Scientist: The starting design is a nanobody against a bacterial plasmid stabilization system protein, with both chains numbered sequentially rather than by an antibody scheme.

Target: MELRFRESAVVDVRTFVTSYIEGFFELYSDTGIWSEDAILQNVFSNGEKLFRDLYDAIEMQLSGSRVLGRKKLDRGWYECRFRSGTRLIIVYYSEDKKARIRWIESMHIERKPIIF

Starting nanobody: QVQLQESGGGLVQAGGSLRLTCALSERDVFPLIMGWFRQPPGKEREFVASLIVDIGRTHYTDSVKGRFTISRDNAENTLYLQMNSLKTEDTAVYYCAALVLRSKTPVDVLHYWGQGTQVTVSS

Structure prediction before any mutation:
Amino acid sequence: MELRFRESAVVDVRTFVTSYIEGFFELYSDTGIWSEDAILQNVFSNGEKLFRDLYDAIEMQLSGSRVLGRKKLDRGWYECRFRSGTRLIIVYYSEDKKARIRWIESMHIERKPIIF
Amino acid sequence: QVQLQESGGGLVQAGGSLRLTCALSERDVFPLIMGWFRQPPGKEREFVASLIVDIGRTHYTDSVKGRFTISRDNAENTLYLQMNSLKTEDTAVYYCAALVLRSKTPVDVLHYWGQGTQVTVSS
């Protein structure tokens, strides 16, 4: 099955990235342990790996002909829950079996602090 | 293959100004965060400024606050660094960087780095 992302799922990734960076500032800026410069250096140096690991986990779970542990929802959607490392990911998807496309409709990605 | 291209570097006297430009040439990406780094002679690369694209929030290293301004032209996918009141310690190779979301299916997050542009500030 070919994976494709609805605009709503793309927005979920963008929102996650923004919230992740802002959440790090909110949690750690008052401690004095991490400067804003250090946070930003880490985002630019290591951010790709985090999101590549996220994408690889999604592809591993959802690109095959069968999706293990899926839960059927109303209106022909499915729910798939899995982890990338310690991070819970919930994917909502639909299938166009004629086109052999699995549409990622929306996602929830568990927020956790950036680990240095 | 070059995804980010810096321009606008050069030689300038202290107190002068330069405007760096960074063009993102990849068409099927959305930048999530863009920024500028610099590498002074004999030193490690250091953070200068960044812009979170969706919300327009900016961050600056302390040594450039009030002198440098990061901005973006959404229509042109172009990032700018306006550098005013330049000092000799601003001499460095300046790099553009971006964390981008490739919007093709499947969706990835990638980082891009430019090749660098030399800024030399003479006394």
């Amino acid at each position: 099955m070919e994976l494709r992302f609805r605009e709503s799922a793309v927005v979920d990734v963008r929102t996650f990235v923004t919230s992740y960076i802002e959440g790090f500032f909110e949690l750690y800026s008052d401690t004095g342990i991490w400067s804003e410069d250090a946070i930003l250096q880490n985002v630019f140096s290591n951010g790709e790996k985090l999101f590549r690991d996220l994408y690889d986990a999604i592809e591993m779970q959802l690109s095959g002909s069968r999706v293990l542990g899926r839960k059927k929802l109303d209106r022909g959607w499915y729910e798939c829950r899995f982890r990338s490392g310690t991070r819970l990911i919930i994917v909502y998807y639909s299938e166009d079996k004629k086109a052999r496309i699995r549409w990622i409709e929306s996602m929830h990605i568990e927020r956790k602090p950036i680990i240095f | 293959q070059v995804q980010l291209q810096e321009s606008g570097g050069g030689l300038v006297q202290a107190g002068g100004s330069l405007r760096l430009t960074c063009a993102l040439s990849e068409r099927d990406v959305f930048p999530l965060i863009m920024g500028w780094f610099r590498q002074p002679p004999g030193k490690e690369r250091e953070f200068v400024a960044s812009l979170i694209v969706d919300i327009g929030r900016t961050h600056y290293t302390d040594s450039v606050k009030g002198r440098f301004t990061i901005s973006r032209d959404n229509a042109e996918n172009t990032l700018y660094l306006q550098m005013n009141s330049l000092k000799t310690e601003d001499t460095a190779v300046y790099y553009c960087a971006a964390l981008v979301l490739r919007s093709k299916t499947p969706v990835d997050v990638l980082h891009y780095w430019g090749q660098g542009t030399q800024v030399t500030v003479s006394s």

How does it sit?

Colleague: Every structure and binding effect here is a computed prediction, not a measurement. The binder's CDR1 and CDR2 lie along the target helix running from Val10 to Phe25. Its framework residues Phe37 and Phe47 rest on a second helix, around target Leu40 and Phe44. CDR3 follows that helix to target Phe51 and reaches the strand at Phe5.

Scientist: The first design pairs G35S with I55L. Binder Gly35 grazes target Phe44, and Ile55 packs on target Thr18 and Glu22. Do these substitutions impair binding?

Colleague: Yes, predicted binding is impaired. Leu55 keeps the same partners and Ser35 only brushes target Leu40 and Phe44, but binder Phe37 and Ser50 each lose packing. Serine may disturb its neighbours, though the pair hides which substitution matters.

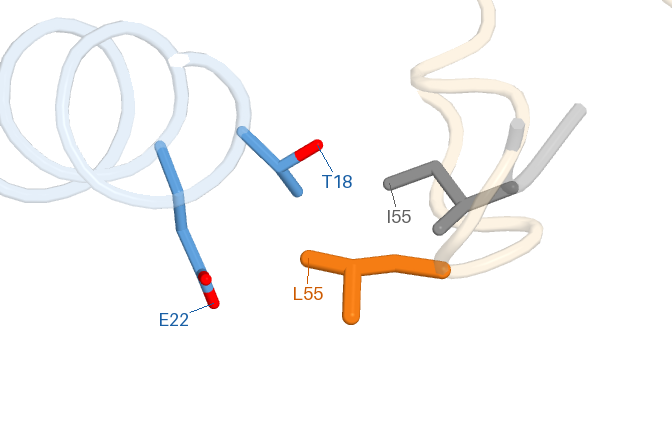
I55L beside target Thr18 and Glu22, with the old side chain gray, the new one orange and target residues blue. Only one of the repeated predictions is pictured each time, with dashes for its possible hydrogen bonds; the discussion ignores those that don't recur across predictions.

Scientist: Binder Ile33 packs on target Ile21 and Phe44, and Val109 on target Phe51. What verdict would you give I33M with V109E?

Colleague: Unfavourable; modelled binding goes down. Met33 keeps both partners, while Glu109 leaves Phe51 and grazes target Glu48. Trading a hydrophobic contact for an acid near another acid is the likelier cost.

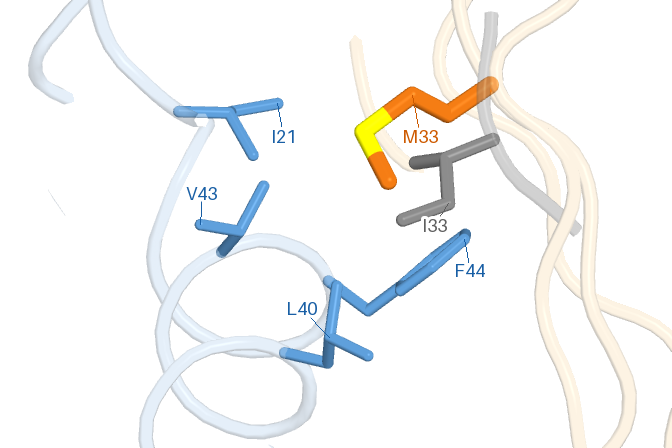
I33M among target Ile21, Leu40, Val43 and Phe44.

Scientist: Binder Phe30 lies against target Arg14. So if I introduce F30Q, does binding go down?

Colleague: No, it is predicted to hold steady, and the parent stays. Gln30 and the backbone of binder Pro31 hydrogen-bond to Arg14, perhaps offsetting the lost ring packing.

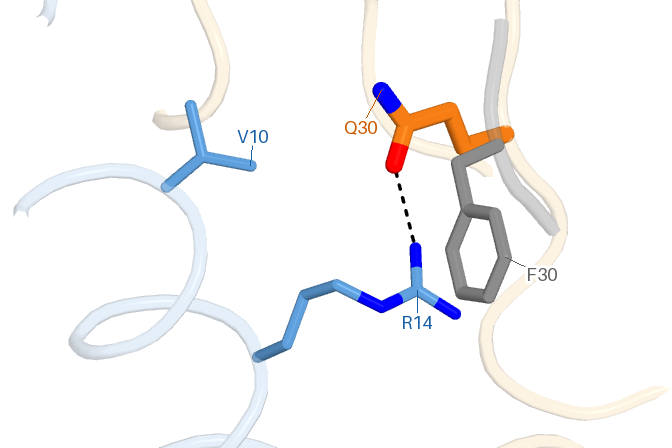
F30Q near target Val10 and Arg14.

Scientist: Binder Asp54 forms a salt bridge with target Arg14, and Leu99 packs on target Gly47 and Glu48. True or false: with D54E and L99R, the binder no longer binds as well as the parent.

Colleague: True, it is expected to bind less well. Glu54 hydrogen-bonds to target Thr18 instead, so keeping the charge does not keep the bridge. Arg99 reaches target Phe44 and the Asn46 backbone, and CDR3 contacts shift. Either change could be responsible.

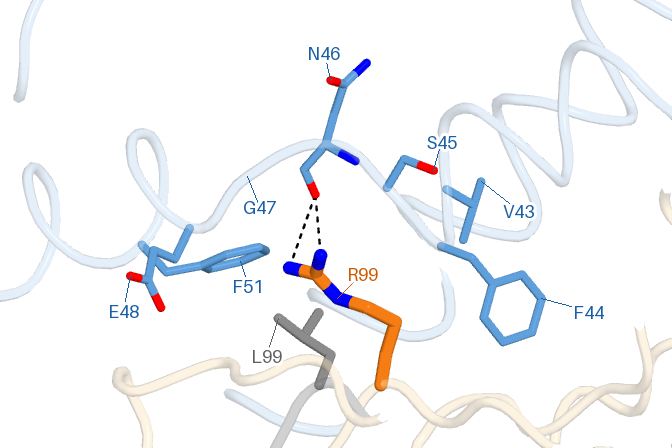
L99R along the target stretch from Val43 to Phe51.

Scientist: Binder Arg57 packs on target Glu22 and forms a salt bridge with it. What does R57K do to affinity?

Colleague: Nothing meaningful; predicted affinity holds, and Arg57 stays. Lysine keeps the bridge without the packing, suggesting that either positive side chain serves.

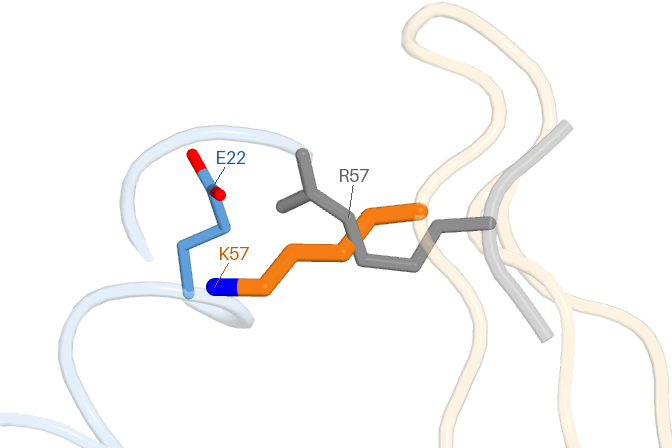
R57K beside target Glu22.

Scientist: Binder Ile52 packs on target Ile21, and Asp54 pairs with target Arg14. Does I52N with D54R impair binding?

Colleague: Yes, computed binding is impaired. Asn52 gives up Ile21, while Arg54 turns to target Glu22, which loses its bridge to binder Arg57. The new bridge probably just replaces that one, leaving the Ile21 and Arg14 losses unpaid.

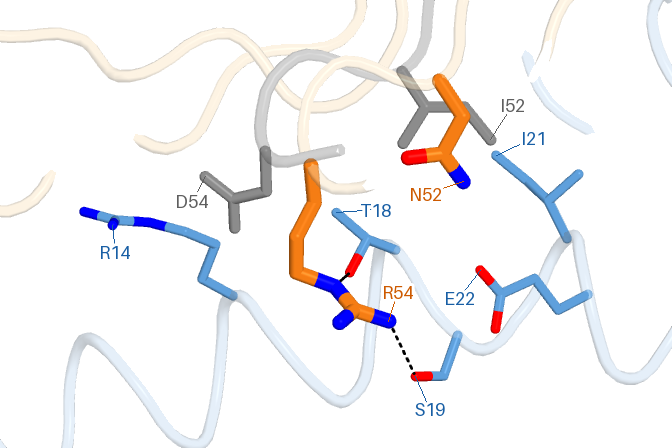
D54R and I52N with target Arg14, Thr18, Ile21 and Glu22.

Scientist: Binder Gly35 skims target Phe44, and Ser50 packs on target Leu40 and Phe44. Your verdict on G35R with S50N?

Colleague: Unfavourable; predicted binding falls. Arg35 bridges to target Asp37 and packs on Leu40 and Phe44, but Asn50 keeps only Leu40, and binder Phe37 loses target Gln41 and Phe44. The long arginine may displace better packing than it supplies.

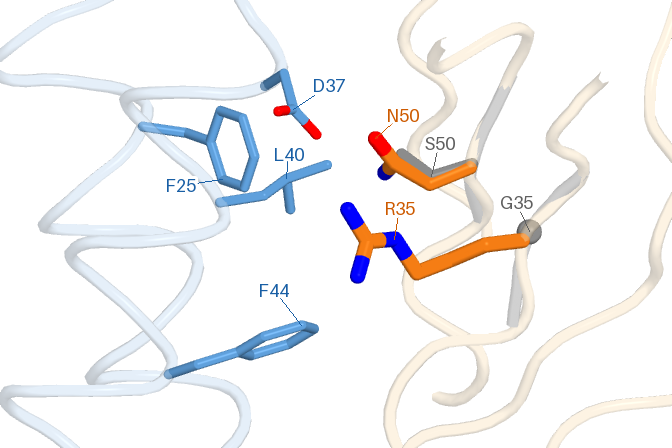
G35R and S50N near target Phe25, Asp37, Leu40 and Phe44, with the old binder laid onto the new pose.

Scientist: Binder Ala98 has only a glancing contact with target Phe44, while Val109 rests on target Phe51. If I introduce A98Y and V109S, does binding go down?

Colleague: Yes, it drops in the prediction. Tyr98 adds no real packing, Ser109 leaves Phe51, and binder His111 loses its hydrogen bond to target Glu48. Both polar replacements at 109 abandon Phe51, hinting that this spot wants a hydrophobic side chain.

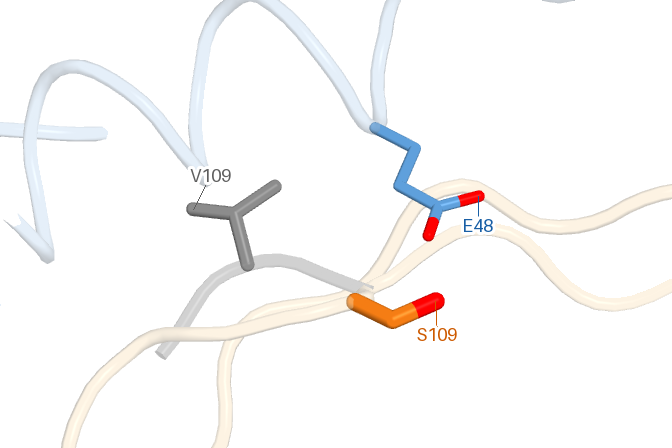
V109S near target Glu48, with the old binder laid onto the new pose.

Scientist: Back to binder Asp54, paired with target Arg14, and Leu99, on target Gly47 and Glu48. True or false: D54H with L99F binds less well than the parent.

Colleague: True, predicted binding is far worse. No reliable pose emerges, so contacts cannot explain it. Histidine removes the negative charge, and phenylalanine may be too bulky against the helix.

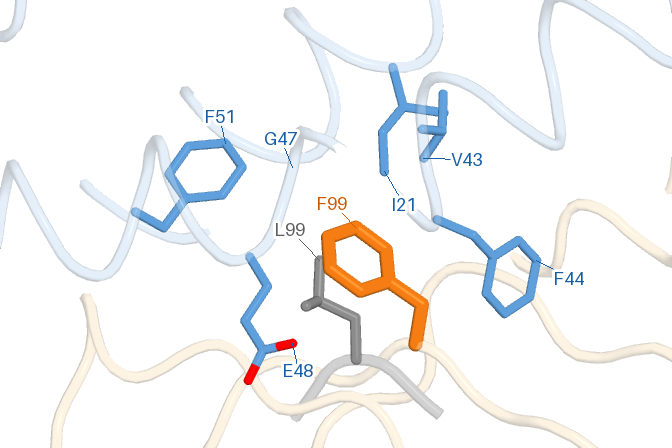
L99F with target Val43, Phe44, Gly47, Glu48 and Phe51.

Scientist: Binder Ser50 sits on target Leu40 and Phe44, and Ile52 on target Ile21. What do S50H and I52L do to affinity?

Colleague: They lower predicted affinity sharply, and the binder cannot be placed with confidence. A ring may not fit where serine sat, but that is conjecture.

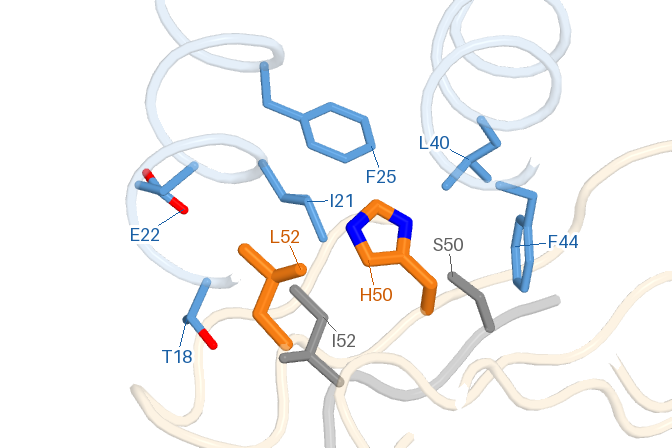
S50H and I52L with target Ile21, Phe25, Leu40 and Phe44.

Scientist: Take Ser50 again, against target Leu40 and Phe44, with binder Pro106, which packs on target Tyr55. Does S50Y with P106D impair binding?

Colleague: Yes, modelled binding is impaired. Tyr50 reaches target Phe25 but leaves Phe44, Asp106 hardly meets Tyr55, and binder Thr61 loses its hydrogen bond to target Asp37. Every larger residue at 50 comes in a weaker design, suggesting limited room, although none is tested alone.

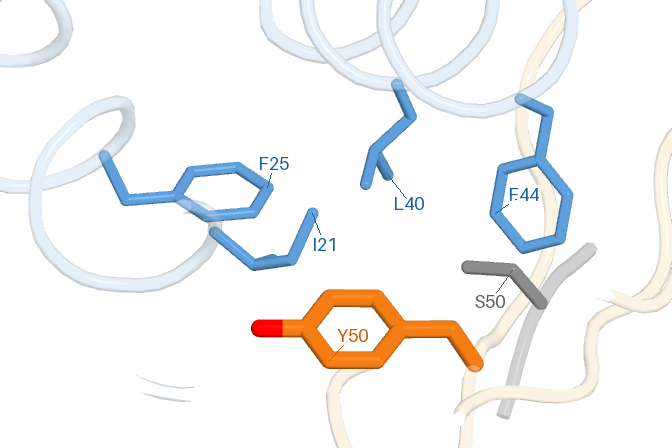
S50Y among target Ile21, Phe25, Leu40 and Phe44.

Scientist: Binder Thr105 hydrogen-bonds to the backbone of target Phe5. What verdict does T105Q get?

Colleague: Favourable; predicted binding goes up, and this becomes the parent. Gln105 keeps that bond and adds packing on target Arg4. Binder Val107 and Asp108 gain target Phe51, while Pro106 leaves Tyr55. The longer neutral side chain seems to seat the loop better.

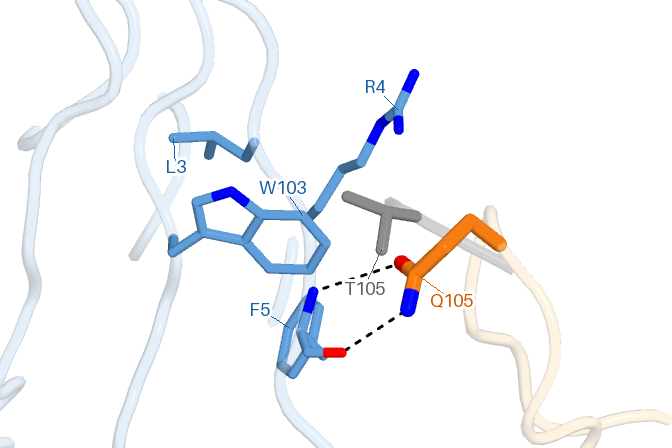
T105Q with target Leu3, Arg4, Phe5 and Trp103.

Scientist: Binder Ile52 packs on target Ile21. If I introduce I52Y alone, does binding go down?

Colleague: Yes, it is predicted to drop. Tyr52 covers target Ile21, Glu22 and Phe25, yet binder His59, Thr61 and Leu101 lose target Leu40, Asp37 and Val13, respectively. The ring probably nudges the binder out of its fit.

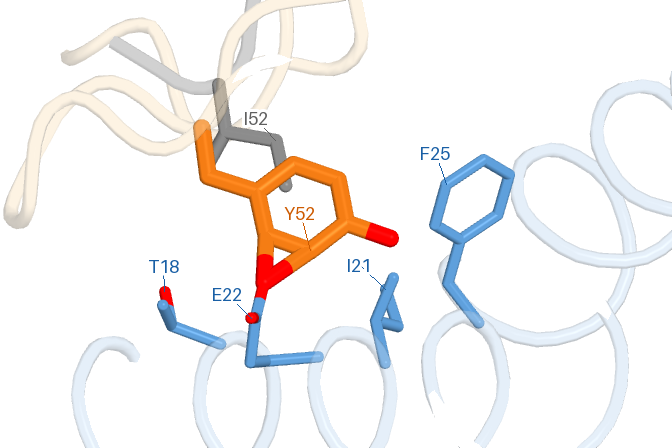
I52Y with target Thr18, Ile21, Glu22 and Phe25.

Scientist: Binder Ile33 now contacts target Ile21, Val43 and Phe44, and Ser103 grazes target Val10. True or false: I33L with S103M binds less well than the parent.

Colleague: False; it is expected to bind better, and both substitutions carry forward. Leu33 holds Ile21 and Phe44, Met103 packs on Val10, and other contacts reshuffle. Covering that hydrophobic valine plausibly helps, but neither substitution is isolated.

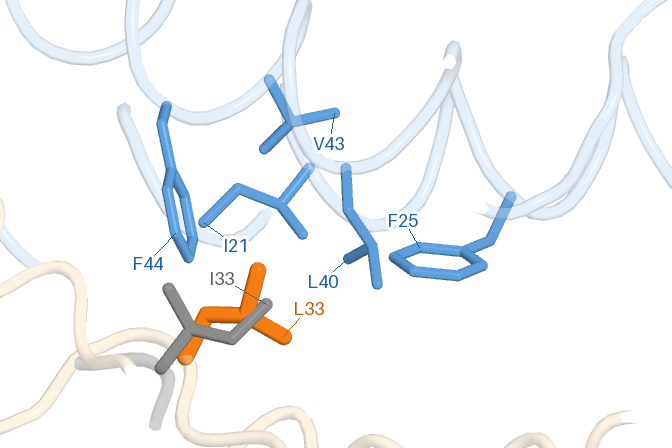
I33L among target Ile21, Phe25, Leu40, Val43 and Phe44.

Scientist: Binder Ala98 brushes target Phe44, and Asp108 packs on target Phe51. What do A98L and D108W do to affinity?

Colleague: They lower computed affinity greatly. Leu98 gains nothing. Trp108 spreads over target Phe51, Arg52 and Tyr55, but binder Val107 loses Phe51 and His111 its packing on target Glu48. Added bulk may upset the loop's shape.

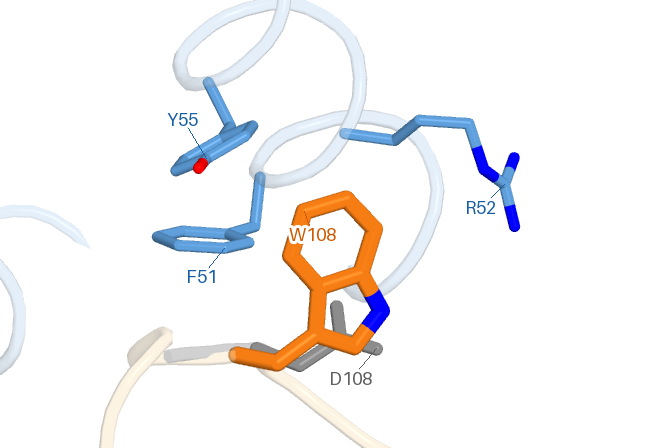
D108W with target Phe51, Arg52 and Tyr55.

Scientist: Binder Phe30 packs on target Arg14, and Ala97 on target Phe44. Does F30Y with A97T impair binding?

Colleague: No, it improves predicted binding and becomes the parent. Tyr30 both packs on Arg14 and hydrogen-bonds to it, combining what phenylalanine and glutamine offer separately. Thr97 stays on Phe44, and binder Phe37 and Ser50 regain packing, so either substitution may contribute.

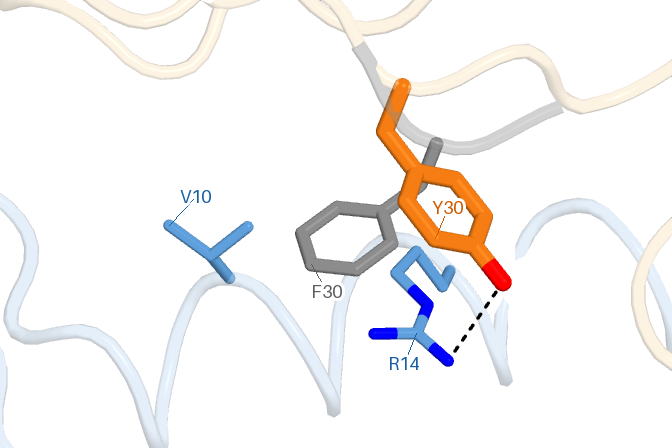
F30Y near target Val10 and Arg14.

Scientist: Binder Gln105 holds target Arg4 and the Phe5 backbone, while Val107 packs on target Phe5 and Phe51. Your verdict on Q105E with V107L?

Colleague: Very unfavourable; predicted binding falls steeply. Glu105 still packs on Arg4 but forms no salt bridge and loses the backbone bond, perhaps because its carboxylate cannot donate one. Leu107 adds target Val10, but binder Leu101 loses it.

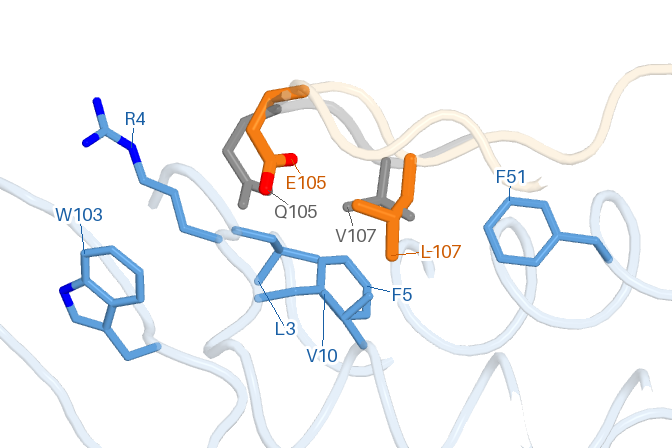
V107L and Q105E with target Arg4, Phe5, Val10 and Phe51.

Scientist: Binder Leu101 packs on target Val10, Val13 and Arg14, while Leu110 skims target Glu48. If I introduce L101G and L110A, does binding go down?

Colleague: Yes, modelled binding drops a long way. Gly101 makes no lasting contact, Ala110 remains marginal, and binder Tyr30 loses its hydrogen bond to Arg14. Emptying the hydrophobic patch under Leu101 is the likeliest cause.

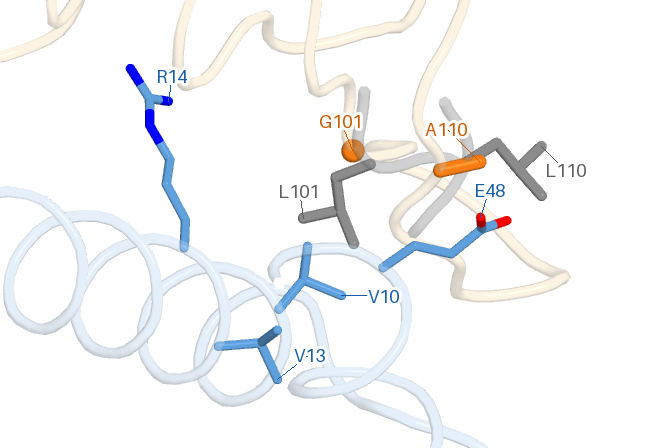
L101G and L110A with target Val10, Val13, Arg14 and Glu48.

Scientist: Which design is best overall?

Colleague: The one carrying F30Y, I33L, A97T, S103M and T105Q. It is predicted to bind far better than the start, with a confidently modelled interface.

Final nanobody: QVQLQESGGGLVQAGGSLRLTCALSERDVYPLLMGWFRQPPGKEREFVASLIVDIGRTHYTDSVKGRFTISRDNAENTLYLQMNSLKTEDTAVYYCTALVLRMKQPVDVLHYWGQGTQVTVSS

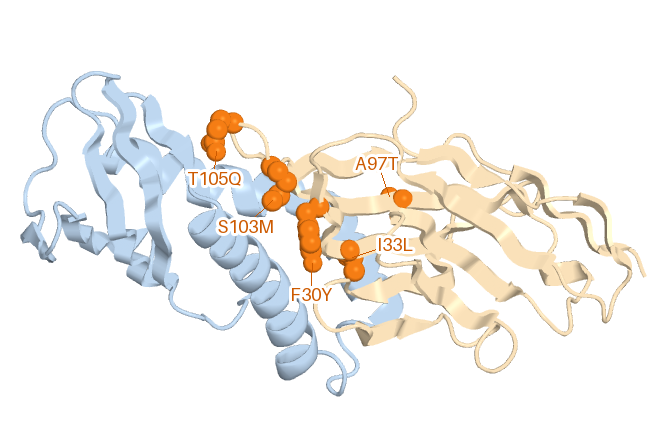
The final complex, with the target pale blue, the binder pale orange and side chains that differ from the start as orange spheres.

Scientist: So what does this target want from a binder?

Colleague: The predictions favor hydrophobic cover of both helices: binder Leu33 and Ile52 on target Ile21, Phe37, Thr97 and Leu99 on target Phe44, Leu101 and Met103 on target Val10, and Val107 and Val109 on target Phe51. Around that, they favor Tyr30 and Asp54 at target Arg14, and neutral Gln105 at the target's Phe5 backbone. Binder position 57 accepts arginine or lysine.

They favor keeping binder positions 35, 50 and 98 small, and avoiding tyrosine at 52, acid at 105, tryptophan at 108, polar residues at 109 and glycine at 101. Most of these warnings rest on paired substitutions, so they are tentative. A larger side chain appears useful only when it adds contact without dislodging its neighbours.